# Fitting a helical minibinder to the loops of a bacterial kinase

How does a small helical protein hold on to a surface where aromatic rings lie among charges of both signs? Covering a ring hides it from water, but covering a charge is costly unless it finds a partner. That is the problem posed by a patch of loops on serine/threonine-protein kinase B from Weeksellaceae.

Here is the target, possibly a single domain of that protein: MIIYCENDNEIFIPYDNLSGVLIENLELHRAKLENMNLTNTSFFKSNLRGAFLFNSNLINSNLSFTKLITTDLRDALLLNANLSKSVASYCDFSHAKLQGANLEGAQIDFANFTNANLSGTNMLCIDIKNAIFKDTIYNTETIWPKDFEPSVNGCILL

And here is our 65-residue starting binder: QLSRMMKHFENILKSLGMPEVDFSKIPAEEFDEENVNKEIDKAVAEGILTKEQGERAKKIFKLYA

Co-folded model of the target and the binder:
């Protein structure tokens, strides 16, 4: 199949679909990946800067070491996704389901978690102070950086 | 006609609490750093954005583009 980008680039992937596929260390800048089944897909080390992933199913996906700067992940299913060590500055996670996801070592400066669900999420990330947590759900299993107070920052304990 | 990318950029700025900037005058094929910076500079000159907000918006677009 071909992955289309908003910059008119095309990336040929030698598979009929992307679920469970290794699409690693690729240049996917502004890739059009919205509304897709990306379950168990590995994007390891890929550049997804400004990519469109809204409404996509990324359950159990590997997004570790990715560039997610300004990436559109609105309403994405990210249950148990690995986002560790990603660069997710200005990433839009609004309304995303991140239950059980791993953001350890991720850079999330100015990322938007408005109405996201972070229950059981590992939030041992970098630069959390400027992230947006308006009406963000968490639970007692969510792991926060030392000295971060989720309830003071707009999070809602489930 | 706003491109998908321009609407997304506007949403990023809005999520940061910036005043709304009208990029609709930029044709989709001319959505680039030069034309976006021009509209940001216009918004600063019109008092819609502060100088600091304008510089921040330009830096964000450079990361986005």
């Amino acid at each position: 199949m071909i992955i289309y980008c908003e910059n008119d680039n095309e990336i040929f992937i030698p598979y009929d679909n992307l679920s469970g596929v290794l699409i690693e260390n690729l240049e996917l800048h502004r890739a059009k990946l919205e509304n897709m089944n990306l379950t168990n897909t590995s994007f390891f080390k890929s550049n997804l800067r400004g990519a469109f992933l809204f409404n996509s199913n990324l359950i159990n996906s590997n997004l570790s070491f990715t560039k997610l700067i300004t990436t559109d992940l609105r309403d994405a299913l990210l249950l148990n996704a690995n986002l560790s060590k990603s660069v997710a500055s200005y990433c839009d996670f609004s309304h995303a389901k991140l239950q059980g996801a791993n953001l350890e070592g991720a850079q999330i400066d100015f990322a938007n978690f408005t109405n996201a669900n972070l229950s059981g999420t590992n939030m041992l990330c970098i630069d959390i102070k400027n992230a947006i947590f308006k009406d963000t759900i968490y639970n007692t299993e969510t792991i926060w950086p030392k000295d971060f107070e989720p309830s003071v920052n707009g999070c809602i304990l489930l | 006609q706003l491109s998908r990318m321009m609407k997304h950029f506007e949403n990023i700025l809005k999520s940061l609490g910036m005043p709304e900037v009208d990029f609709s005058k930029i044709p989709a094929e001319e959505f680039d750093e030069e034309n976006v910076n021009k509209e940001i500079d216009k918004a600063v000159a019109e008092g819609i954005l502060t100088k600091e907000q304008g510089e921040r918006a330009k830096k964000i677009f450079k990361l986005y583009a």

All the structures and binding effects I describe are computed, not measured. Each variant is built on the baseline, the best design so far, and judged against it.

## 1. H8N

The way I see it, H8N is a predicted loss for binding. In the binder's first helix, H8 rests against target F52 and D72 and hydrogen-bonds to the backbone of target T70. The asparagine variant cannot be placed reliably, so I can only infer that the ring supplies packing that a small amide cannot. We keep histidine.

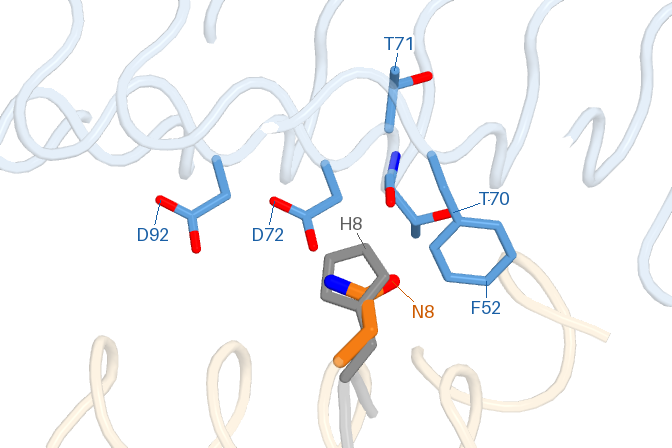
H8N, with the old side chain in gray, the new one in orange, and target F52, T70, T71, D72 and D92 in blue. The close-ups each come from a single predicted structure, whose polar contacts are dashed; a bond that most other predictions lack is treated as absent in the text.

## 2. R4H, I60W and L63Y

The variant with R4H, I60W and L63Y, set against the baseline, is a far weaker predicted binder. In helix 1, R4 forms a salt bridge with target E34; in helix 3, I60 and L63 lean on target Y90. No dependable arrangement emerges afterward. Lost charge or added bulk could be responsible, and we take none of these swaps.

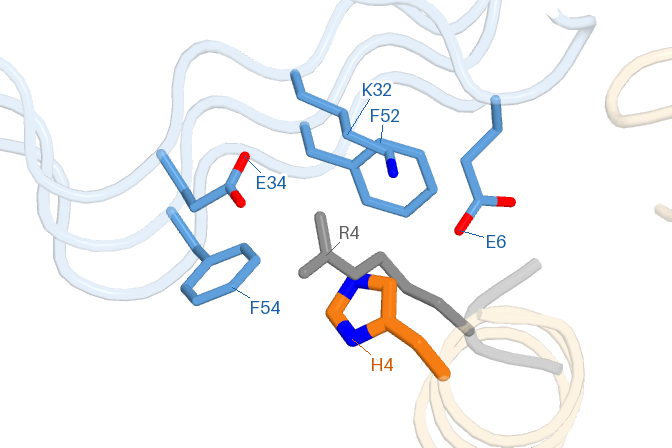
R4H beside target E6, K32, E34, F52 and F54.

## 3. K62R

One would expect the K62R variant to bind about as tightly as the baseline. K62, in helix 3, only grazes target R49, and arginine finds no lasting partner. Trading positive side chains at the edge seems to matter little, so lysine stays.

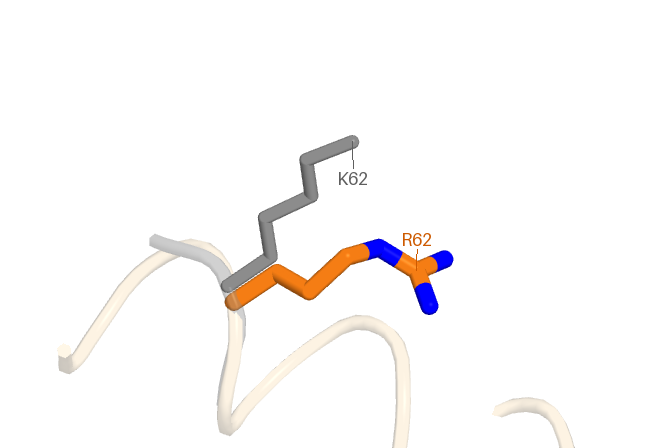
K62R, with no target residue near enough to draw.

## 4. L63E and A65T

With L63E and A65T, predicted recognition of the target is poorer. The backbone of binder L63 hydrogen-bonds to target R49, and that of the terminal A65 to target H29 and R30. The variant's placement is uncertain. Glutamate may cover target Y90 less well than leucine, but this pair cannot separate the two effects. Both are dropped.

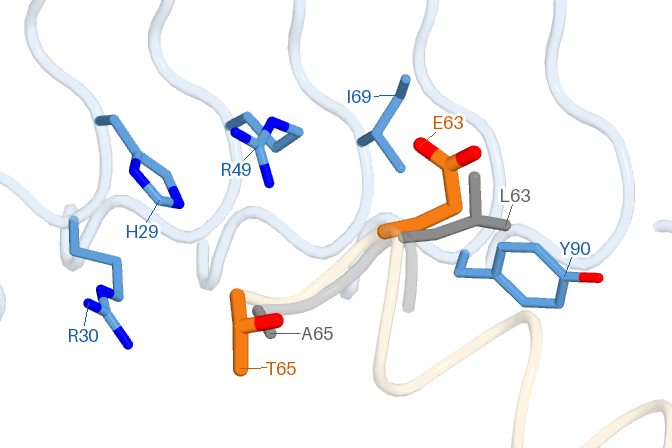
L63E and A65T with target H29, R30, R49, I69 and Y90.

## 5. Y64D

Honestly, the Y64D mutant looks like an improvement in predicted binding. At the end of helix 3, tyrosine simply lies against target T70. Aspartate keeps that contact, hydrogen-bonds to T70 and forms a salt bridge with target R30. Its backbone also bonds to target H29, R30 and R49, while binder A65 lets go of R30. A small acid plausibly suits this arginine-rich corner, and D64 joins the baseline.

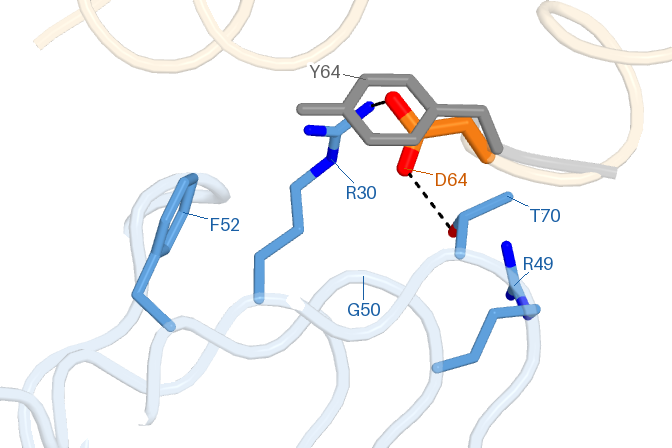
Y64D among target R30, R49, G50, F52 and T70.

## 6. S15R and I60L

With S15R and I60L, the modelled interaction is greatly weakened. S15, in helix 1, just brushes target N112 and I132, whereas arginine makes a salt bridge with target D92. Leucine at binder position 60 still meets target Y90. Elsewhere, though, binder R4 loses target E34 and F52, and binder M5 loses target E6. Perhaps the new bridge shifts the helix, although I cannot rule out the leucine. We keep neither.

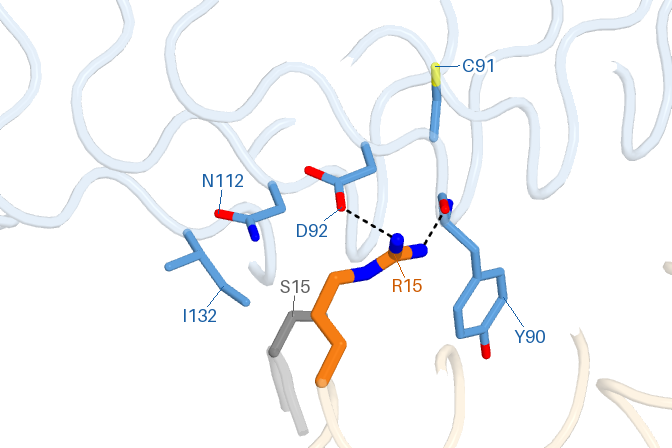
S15R near target Y90, D92, N112 and I132.

## 7. I60V

As I see it, I60V is a predicted gain for binding. Valine, one carbon smaller, still touches target Y90, and binder R56 now settles against that ring too, although binder D64 gives up its backbone bond to target R49. My inference is that trimming the side chain while keeping it nonpolar lets helix 3 fit better around the tyrosine. V60 carries forward.

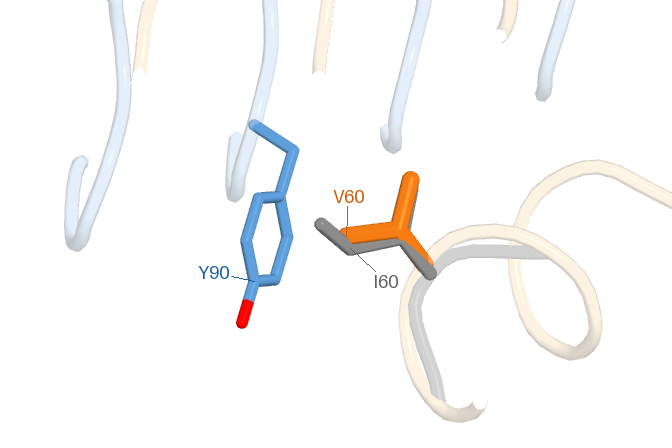
I60V next to target Y90.

## 8. R56V, L63M and D64Y

Set against the baseline, the variant with R56V, L63M and D64Y is predicted to be a much weaker binder. In helix 3, R56 hydrogen-bonds to target Y90 and lies against both it and target F110; valine holds neither. Methionine keeps the contacts of binder L63, while restoring tyrosine at 64 removes that position's hydrogen bonds. Positions 56 and 64 are the likelier causes, though neither is isolated here. The baseline stands.

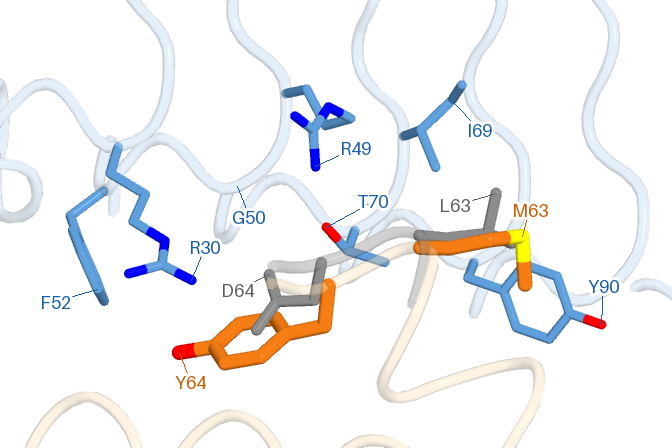
D64Y and L63M with target residues including R30, R49, I69, T70 and Y90.

## 9. I12A and L16F

One would expect the variant with I12A and L16F to bind far more weakly than the baseline. These helix 1 residues form a nonpolar strip, I12 on target T70 and Y90, and L16 on target Y90 and F110. The variant finds no convincing fit. Alanine may leave a hollow, or phenylalanine may crowd the rings; we discard both.

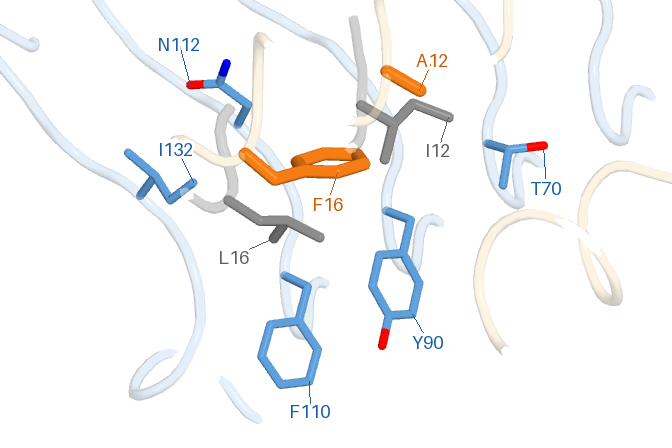
I12A and L16F facing target T70, Y90, F110, N112 and I132.

## 10. R4K and L16Y

With R4K and L16Y, computed recognition is much poorer. In the current baseline, R4 bridges to both E6 and E34 on the target; lysine, lacking arginine's broad charged group, keeps only the E34 bridge. Binder Y16 adds contact with target I132 and a hydrogen bond to the target's F110 backbone, yet binder I12 and S15 lose target Y90 and N112, respectively. New contacts may come at their neighbors' expense. Neither swap stays.

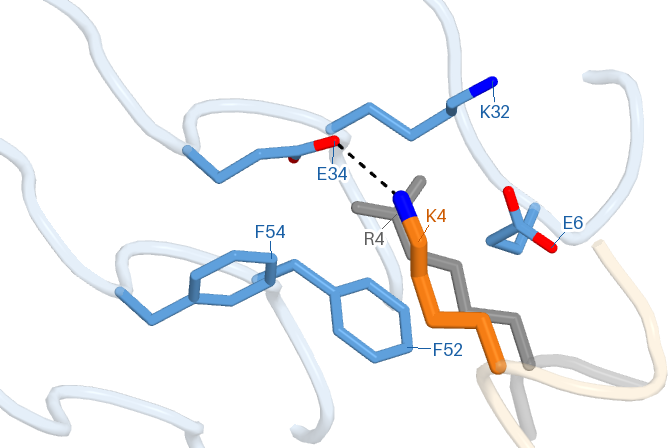
R4K alongside target E6, K32, E34, F52 and F54.

## 11. L63E

Honestly, L63E alone looks like a step backward in the predictions. Glutamate keeps the backbone bond to target R49 and the contact with target I69, but no longer touches target Y90. That suggests leucine's nonpolar tip is useful against the ring, consistent with variant 4. Leucine remains.

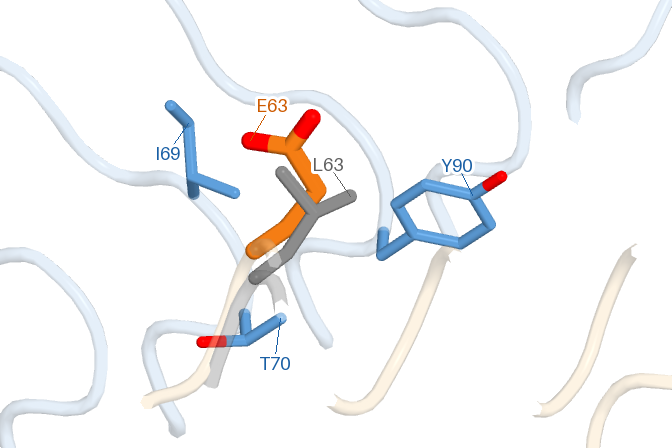
L63E beside target I69, T70 and Y90.

## 12. M5P and S15A

With M5P and S15A, the predicted interaction is strengthened. Both helix 1 positions keep their partners: target E6 and R30 for P5, target N112 for A15. The backbone of binder D64 trades target R30 for R49. These contacts don't really explain the gain. Proline might stiffen the start of the helix, and alanine generally favors helices, but neither can claim the credit alone. Both enter the baseline.

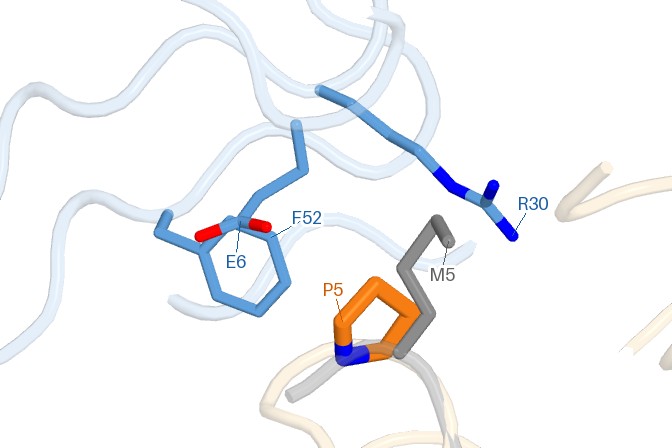
M5P near target E6, R30 and F52.

## 13. R4L, V60E and L63Q

To my eye, combining R4L, V60E and L63Q is a large predicted loss. Leucine cannot replace the salt bridges from binder R4 to target E6 and E34, and the other swaps make two side chains on target Y90 polar. Without a trustworthy structure, these remain possible reasons only. We keep the baseline.

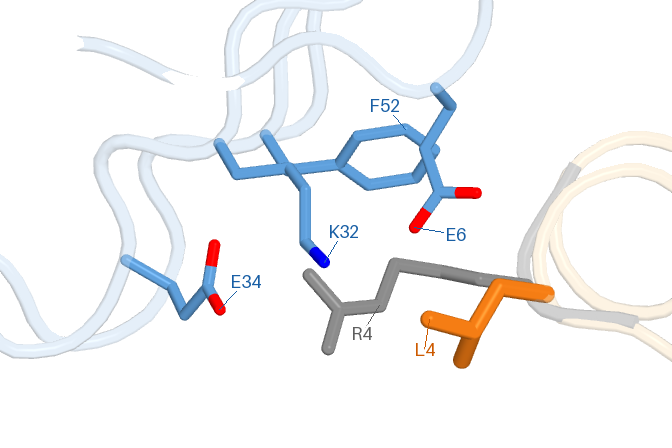
R4L, with the variant laid onto the earlier design's pose, near target E6, K32, E34 and F52.

## 14. I12Y

The I12Y variant, set against the baseline, is computed to be a far weaker binder. Isoleucine nestles against target T70 and Y90, while tyrosine yields no well-defined complex. I suspect the space suits a medium-sized aliphatic group, which would also fit the result with alanine in variant 9. Isoleucine stays.

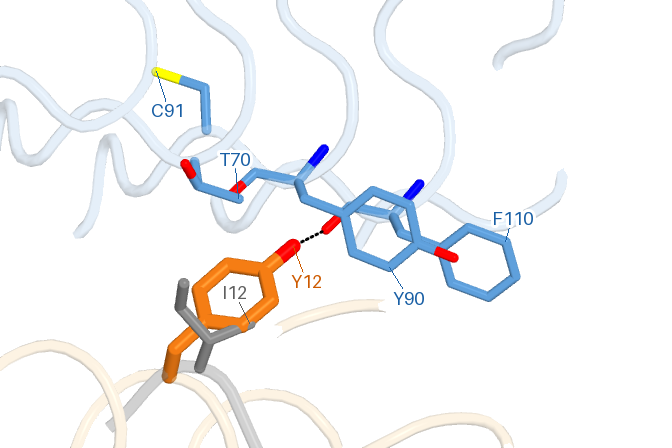
I12Y among target T70, Y90, C91 and F110.

## 15. V60D

One would expect V60D to bind much more weakly than the baseline. Valine offers target Y90 a nonpolar surface; with aspartate, the binder has no reliable placement. The two are similar in size, so the likely cost is pulling a charge out of water to sit against the ring. We retain valine.

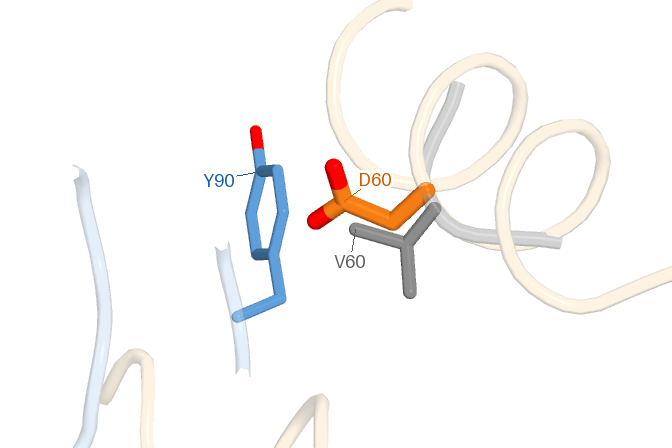
V60D, with the variant laid onto the earlier design's pose, beside target Y90.

## 16. M18I, E29D and K59E

With M18I, E29D and K59E, predicted recognition is better. Binder loop positions 18 and 29 have no persistent target contact before or after. In helix 3, K59 scarcely reaches target Y90, whereas glutamate lies against it and forms a hydrogen bond, as a carboxylate can with a tyrosine hydroxyl. Binder A65 also gains a backbone bond to target R49. K59E is the tempting explanation, but it is never tested alone. All three carry forward.

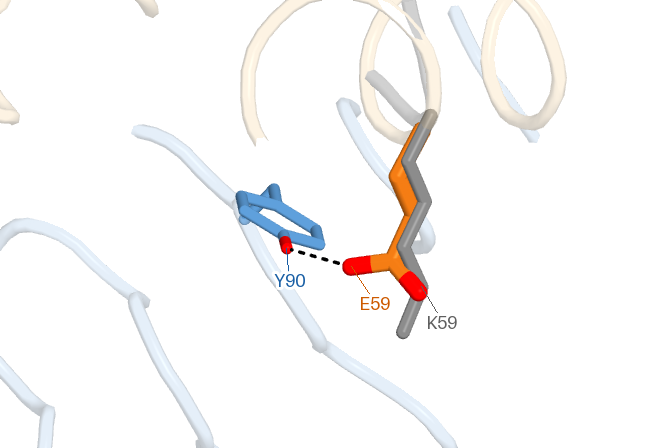
K59E next to target Y90.

## What this target wants

The best design overall carries M5P, S15A, M18I, E29D, K59E, I60V and Y64D. It is predicted to bind far better than the start, with a confidently modelled interface.

Here is its sequence: QLSRPMKHFENILKALGIPEVDFSKIPADEFDEENVNKEIDKAVAEGILTKEQGERAKEVFKLDA

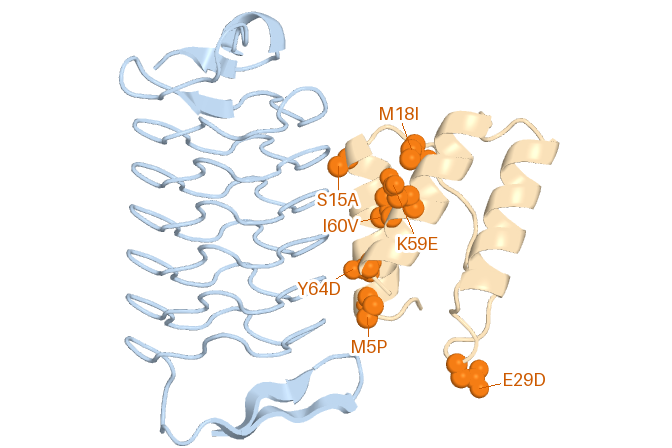
The final complex, with the target in pale blue, the binder in pale orange, and side chains that differ from the start as orange spheres.

The predictions favor surrounding target Y90 with modestly sized aliphatic side chains: binder I12, L16, V60 and L63. Beside them, binder R56 and E59 hydrogen-bond to that tyrosine, and binder L16 and R56 also cover target F110.

Around that center, they favor matched polar groups: arginine at binder position 4 for target E6 and E34, histidine at 8 against target F52 and the T70 backbone, and aspartate at 64 for target R30, with the binder's terminal backbone meeting target H29 and R49. Proline at 5 and alanine at 15 are favored as a pair.

They argue against acids at binder positions 60 and 63, tyrosine at 12 and asparagine at 8. More tentatively, since these swaps come only in combinations, avoid replacing binder R4 or R56, or putting large rings at 16 and 60.